Client: The target is a bacterial helix-turn-helix domain-containing protein.

Target sequence: MTEHTQNTIQTKKALTVNEASEYTGIGRNNLRKLITWQKIPVIRIGNKILIRSEVLDQFLKKNEGHNLKNKYEVIAV

Starting minibinder: MSVEELVALFKRAWFATDDDDEVKRAAAELARENGVSAEEFRRFIEIARENGLVDEEMIEIYELALEELQ

Predicted complex (target, then binder):
Amino acid sequence: MTEHTQNTIQTKKALTVNEASEYTGIGRNNLRKLITWQKIPVIRIGNKILIRSEVLDQFLKKNEGHNLKNKYEVIAV
Amino acid sequence: MSVEELVALFKRAWFATDDDDEVKRAAAELARENGVSAEEFRRFIEIARENGLVDEEMIEIYELALEELQ
Repeated sequence: MTEHTQNTIQTKKALTVNEASEYTGIGRNNLRKLITWQKIPVIRIGNKILIRSEVLDQFLKKNEGHNLKNKYEVIAV
Repeated sequence: MSVEELVALFKRAWFATDDDDEVKRAAAELARENGVSAEEFRRFIEIARENGLVDEEMIEIYELALEELQ
């Protein structure tokens, strides 16, 4: 496999809330809260919510040391 | 209640917990406490699904809550 690395092929680009929870370790409804608070951008297709894995990676990196249950500590991406 | 008010009402079921069984039970209880009949809840679910007001994975939990309400 030469054109993309196996890491790229194994990384799902767009995740549902349940998949994003599994990917990040953040609770499903904590993610819904973060989305409601406009801290995490999403793609909406009707009632389907998709979150790009790259967005989640940036979110986790930006929020190291912050309590994600406290709305005002959370840094938006 | 308007559709927007029902979205906000049932949001209270999941805002406090990540436990799907707890969300299901809380949604059914909120419906009972606010006089939301099973038929009204069913209609809300269909409107929410059709208009993208509640995400697909939470809709599944609301459908289980509807079964508890009936």

Consultant: Every structure and outcome here is a computed prediction, not a measurement.

Client: The first variant combines D18N and E57Q. Binder Asp18 hydrogen-bonds to the target backbone from Arg28 to Asn30, and binder Glu57 to target Thr16, Val17 and Asn18. Does this variant enhance binding?

Consultant: No, predicted binding falls sharply, and the binder has no reliable placement. Both acids become neutral amides, which may weaken their hydrogen bonds, but the pair does not separate the two effects.

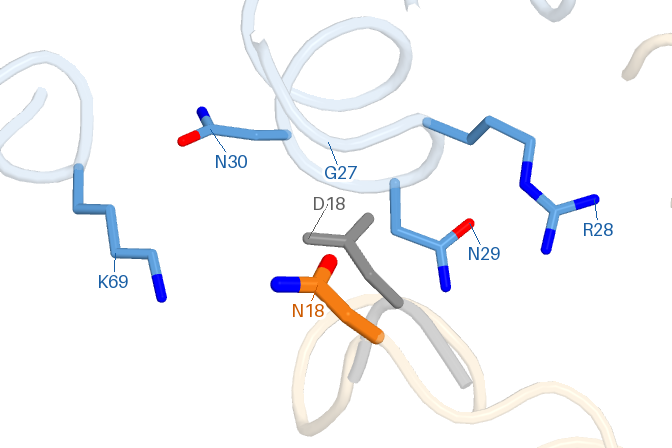
D18N near target Gly27 to Asn30, with the old side chain gray, the new one orange and target residues blue. In every panel, a dashed line is a polar contact in that particular model; a bond that most other predictions lack is treated as absent in the text.

Client: Binder Phe15, in a loop, rests against target Lys33 and Trp37. Is complex formation favoured or disfavoured by F15W?

Consultant: Favoured in the prediction, so this becomes the running best. Trp15 keeps those contacts and a backbone hydrogen bond to Lys33, and also reaches target Thr36. The larger ring probably covers more of that helix, outweighing a lost hydrogen bond between binder Asp18 and target Asn30.

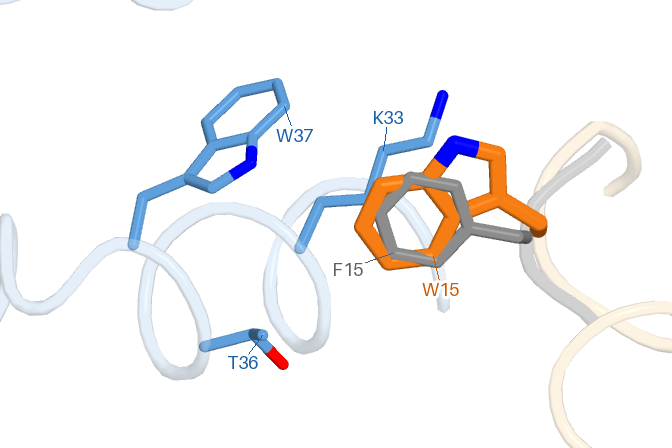
F15W beside target Lys33, Thr36 and Trp37.

Client: Lys11, in the binder's first helix, only grazes target Thr36. Does K11L help, hurt or make no difference?

Consultant: It hurts predicted binding badly. Leu11 makes no lasting target contact, and losing so slight a touch does not explain the drop.

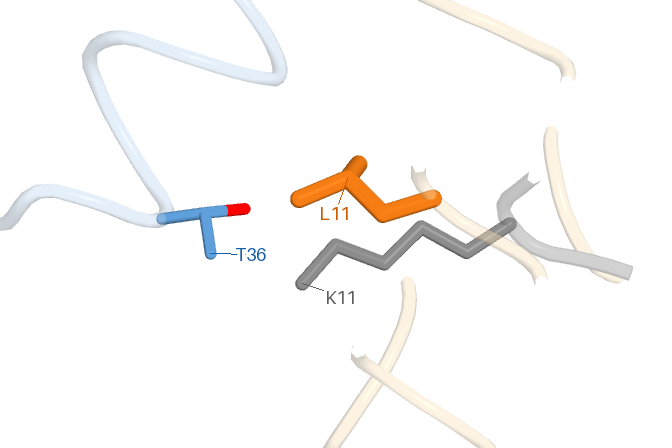
K11L near target Thr36.

Client: Binder Thr17 hydrogen-bonds through its backbone to target Asn29, while binder Glu57 engages target Thr16 to Asn18. Does T17I with E57M enhance binding?

Consultant: No, modelled binding is much poorer, with no dependable arrangement of the complex. Methionine cannot reproduce glutamate's hydrogen bonds, a plausible cause, though isoleucine could also disturb the binder's loop.

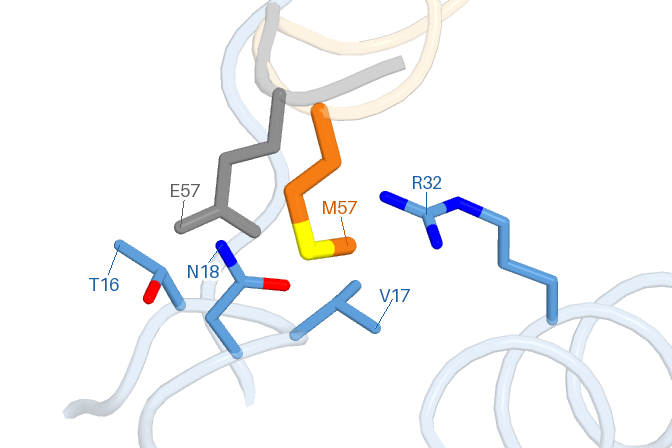
E57M laid onto the earlier design's pose, with target Thr16, Val17, Asn18 and Arg32.

Client: Binder Asp55, in a loop, forms a salt bridge with target Arg32 and lies against target Ile49. Is the complex favoured or disfavoured by D55G?

Consultant: Strongly disfavoured, and the prediction cannot place the binder with confidence. Glycine removes the side chain that pairs with the arginine, and may loosen the loop too.

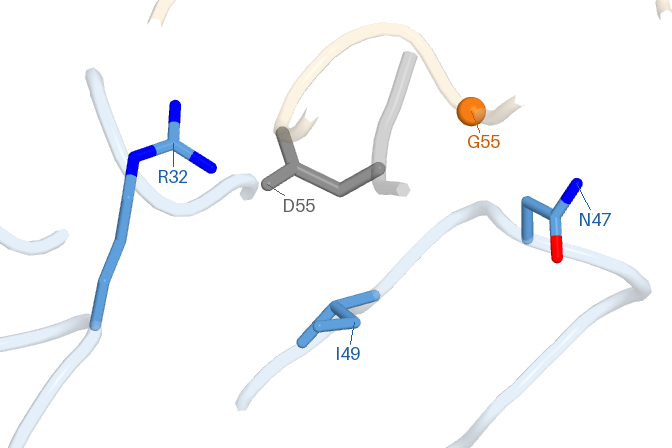
D55G with target Arg32, Asn47 and Ile49.

Client: Binder Trp14 presses against target Asn29 and Arg32, whereas binder Glu68 has no stable target contact. How do you rate W14I with E68A?

Consultant: The pair hurts greatly in the prediction, leaving the binding position uncertain. Losing the broad ring at the interface is the likelier cause, but neither mutation is tested alone.

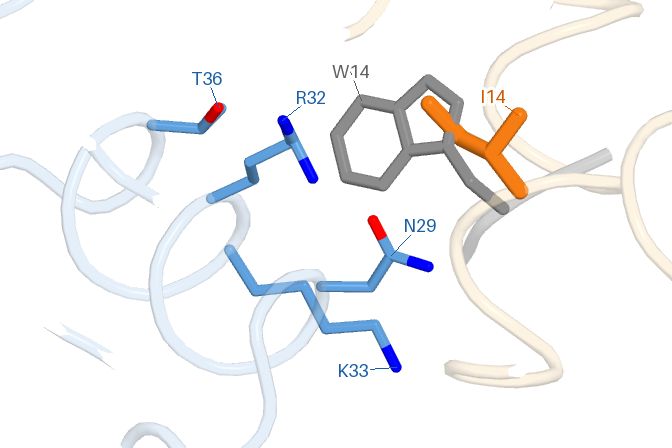
W14I with target Asn29, Arg32, Lys33 and Thr36.

Client: Binder Trp15 covers target Lys33, Thr36 and Trp37. Does W15D enhance binding?

Consultant: No, it greatly reduces predicted binding. Asp15 keeps the backbone hydrogen bond and gains a salt bridge to Lys33, but the packing disappears. Together with F15W, this suggests that the patch rewards a broad aromatic surface more than a complementary charge.

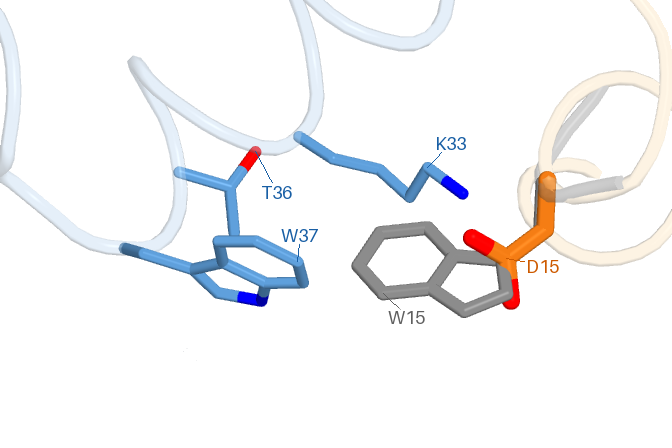
W15D beside target Lys33, Thr36 and Trp37.

Client: Back at binder Trp14, against target Asn29 and Arg32, is complex formation favoured or disfavoured by W14F?

Consultant: Heavily disfavoured in the model. Phe14 touches the same two residues, so the contacts alone do not explain it. Tryptophan's larger ring may offer a better face to the flat, charged end of the arginine.

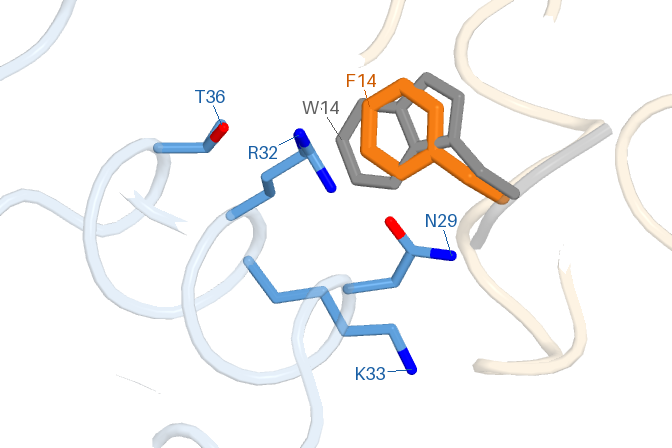
W14F with target Asn29, Arg32, Lys33 and Thr36.

Client: Glu57, in the binder's fourth helix, hydrogen-bonds to target Thr16, Val17 and Asn18. Is E57S helpful, harmful or neutral?

Consultant: Very harmful to predicted binding. Ser57 hydrogen-bonds to target Arg32 instead. Serine is probably too short to reach the exposed backbone amides at the start of the target helix, a natural site for a carboxylate.

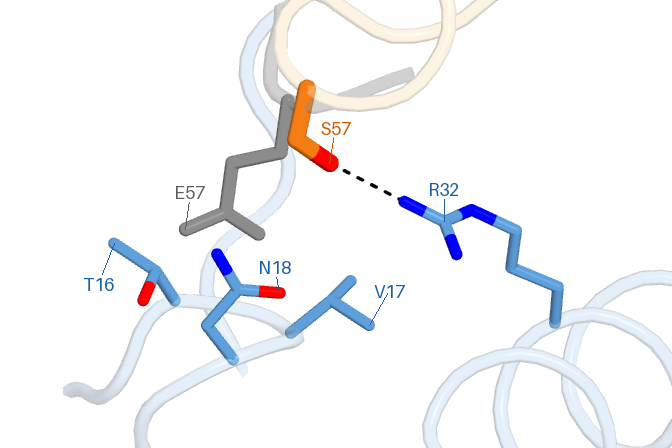
E57S with target Thr16, Val17, Asn18 and Arg32.

Client: Asp20, in the binder's second helix, makes a salt bridge with target Arg28. Does D20F enhance binding?

Consultant: No, expected binding is far weaker, and no trustworthy pose emerges. Phenylalanine cannot supply the charge pair, and its bulk may fit poorly here.

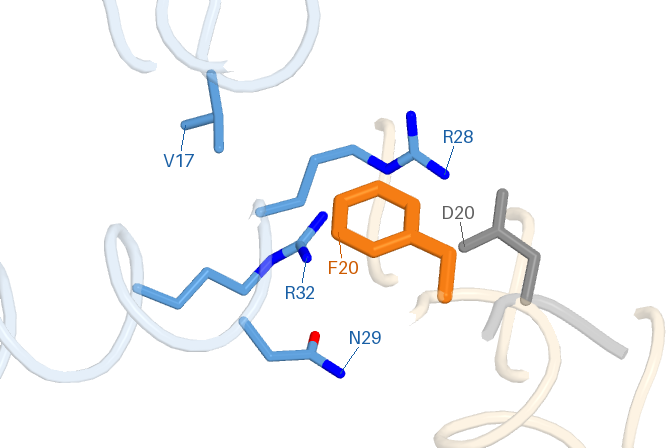
D20F with target Val17, Arg28, Asn29 and Arg32.

Client: Binder Asp18 touches target Gly27 and Asn29 and hydrogen-bonds to the backbone of Arg28 and Asn29. Binder Arg49 just brushes target Asn47. Is the complex favoured or disfavoured by D18N with R49E?

Consultant: Favoured, by prediction, and both mutations join F15W in the running best. Binder Asn18 loses the packing against Asn29 but bonds to the target backbone at Arg28, Asn29 and now Asn30. Glu49 still only brushes Asn47.

The regained hydrogen bond may help, as may extra negative charge near a basic surface, so neither mutation can take the credit. The result also points to E57Q as the problem in the first variant, although the backgrounds differ.

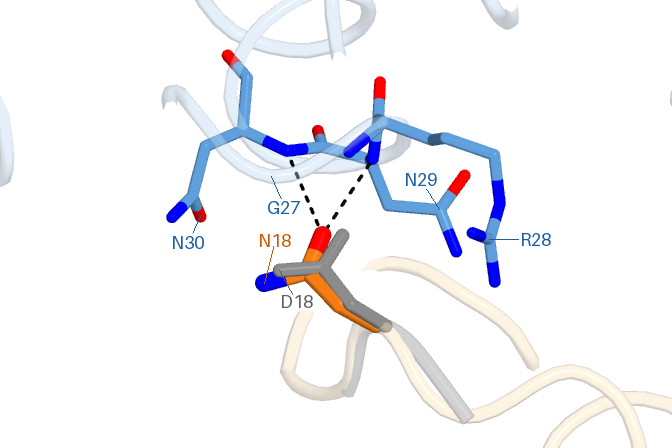
D18N beside target Gly27, Arg28, Asn29 and Asn30.

Client: In this running best, binder Glu57 has a salt bridge to target Arg32 as well as its bonds to target Thr16 through Asn18. Does E57G help, hurt or change nothing?

Consultant: It hurts predicted binding. Gly57 scarcely reaches Arg32, and binder Glu56 loses contact with target Lys48. The missing carboxylate probably accounts for this. The setback is smaller than with serine, though measured against a different running best.

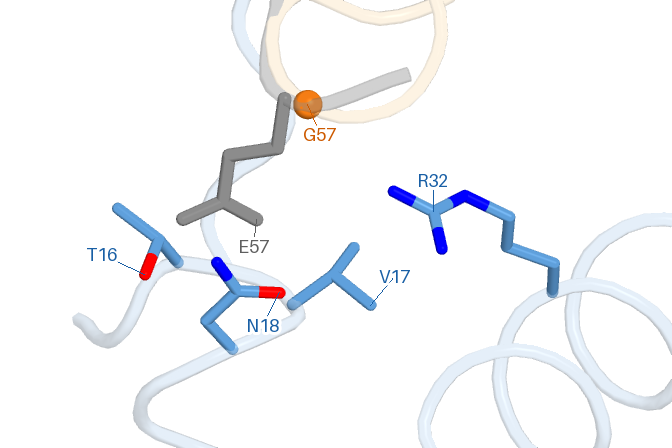
E57G with target Thr16, Val17, Asn18 and Arg32.

Client: Binder Asp20 pairs with target Arg28. Binder Glu56 lies against target Asn47 and Lys48, with a backbone-to-backbone hydrogen bond to Asn47. Does D20A with E56L enhance binding?

Consultant: No, computed binding drops steeply, and the binder sits differently. Ala20 has no persistent contact, while Leu56 meets target Arg32, Ile35 and Ile49. A lost salt bridge and a new hydrophobic side chain could each encourage that shift.

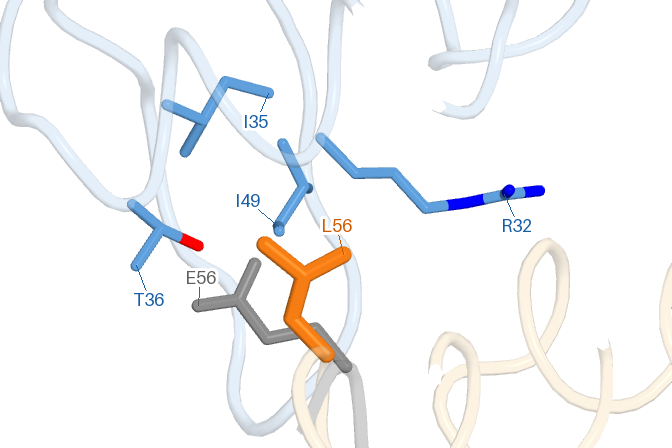
E56L with the old binder laid onto the new pose, near target Arg32, Ile35, Thr36 and Ile49.

Client: Returning to binder Asp55, which meets target Arg32 and Ile49, is complex formation favoured or disfavoured by D55L?

Consultant: Strongly disfavoured, with no convincing placement predicted. Leucine might suit the neighbouring isoleucine, but that apparently cannot replace pairing with the arginine.

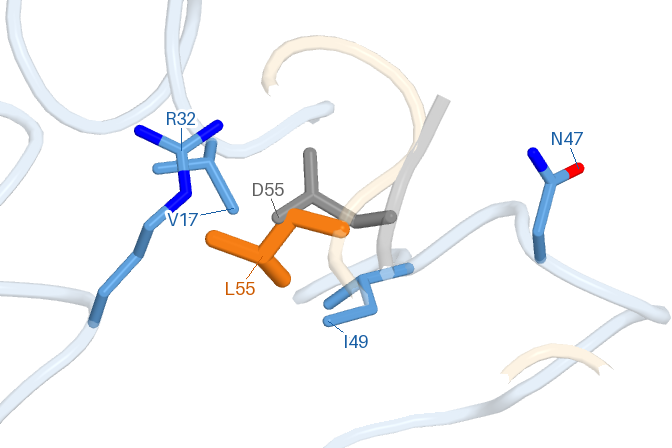
D55L laid onto the earlier design's pose, with target Val17, Arg32, Asn47 and Ile49.

Client: How do you rate D55S with E56K? The two original binder acids together contact target Arg32 and Asn47 to Ile49.

Consultant: The pair hurts severely in the model, and the pose is unreliable. Serine gives up the salt bridge, and lysine brings positive charge near target Lys48. Either or both could be responsible.

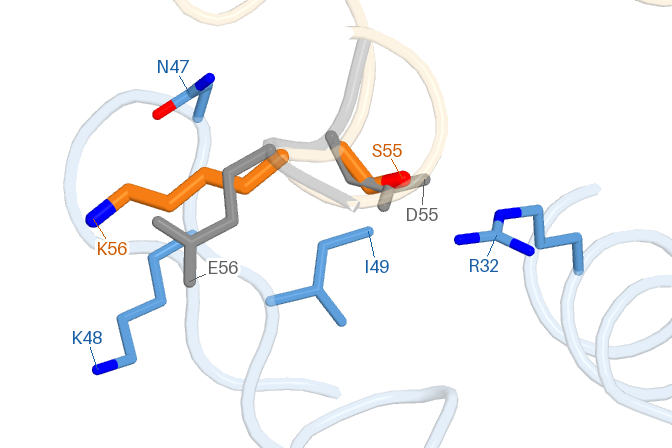
D55S and E56K laid onto the earlier design's pose, with target Arg32, Asn47, Lys48 and Ile49.

Client: Does D55I enhance binding, in place of the binder aspartate that touches target Arg32 and Ile49?

Consultant: No, predicted binding is much reduced, with no clear docking position. The lost charge is again the likely reason, and branching near the backbone may also strain the loop.

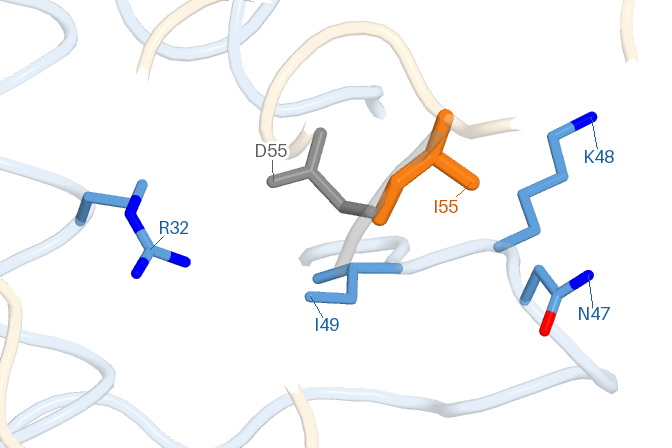
D55I with target Arg32, Asn47, Lys48 and Ile49.

Client: Binder Glu49 skims target Asn47, and binder Asp55 pairs with target Arg32. Is the complex favoured or disfavoured by E49A with D55V?

Consultant: Greatly disfavoured, and the predicted placement is doubtful. The share of E49A is unknown, but the result matches every other variant that removes Asp55.

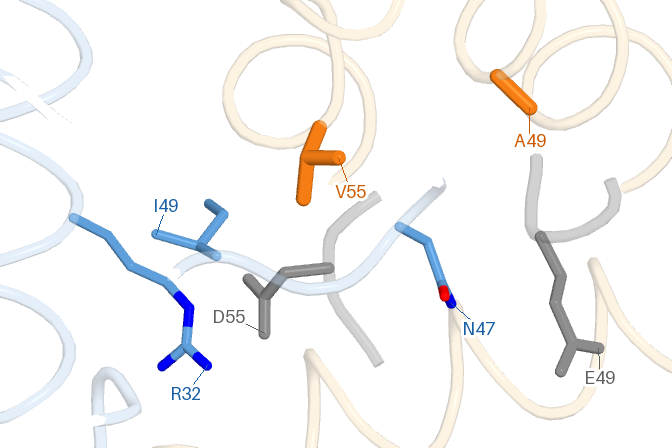
D55V and E49A laid onto the earlier design's pose, with target Arg32, Asn47 and Ile49.

Client: Which design is best overall?

Consultant: The one carrying F15W, D18N and R49E. It is predicted to bind far better than the start, with a confidently modelled interface.

Final sequence: MSVEELVALFKRAWWATNDDDEVKRAAAELARENGVSAEEFRRFIEIAEENGLVDEEMIEIYELALEELQ

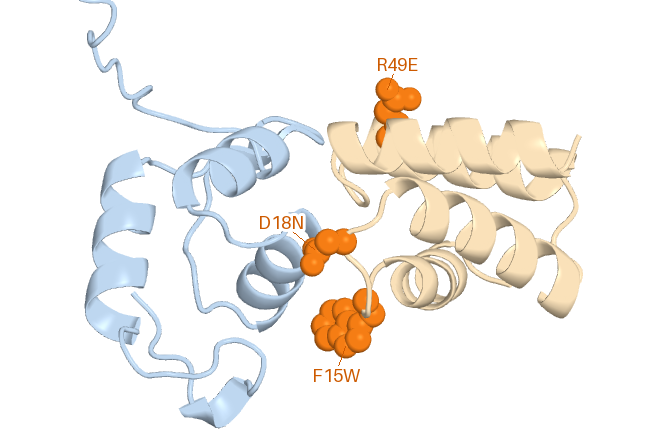
The whole final complex, with the target pale blue, the binder pale orange and the side chains changed by F15W, D18N and R49E as orange spheres.

Client: What does this target want from a binder?

Consultant: The predictions favour large aromatic rings at binder positions 14 and 15, against the target helix spanning Asn29 to Trp37. Tryptophan fares best among the residues tried at both, ahead of even phenylalanine.

Around those rings, they favour well-placed acids on the binder: Asp20 for target Arg28, Asp55 for target Arg32, and Glu57 for target Thr16 to Asn18 and Arg32. Binder position 18 suits a small polar side chain that hydrogen-bonds to the target backbone at Arg28 to Asn30, with asparagine favoured in the variant that also carries Glu49. Binder Glu56 and Lys11 are worth keeping, although the first is never changed alone and the role of the second is unexplained.

The changes to avoid are shrinking the tryptophans, trading their packing for a salt bridge, and replacing the acids at 20, 55 or 57 with small uncharged or hydrophobic residues.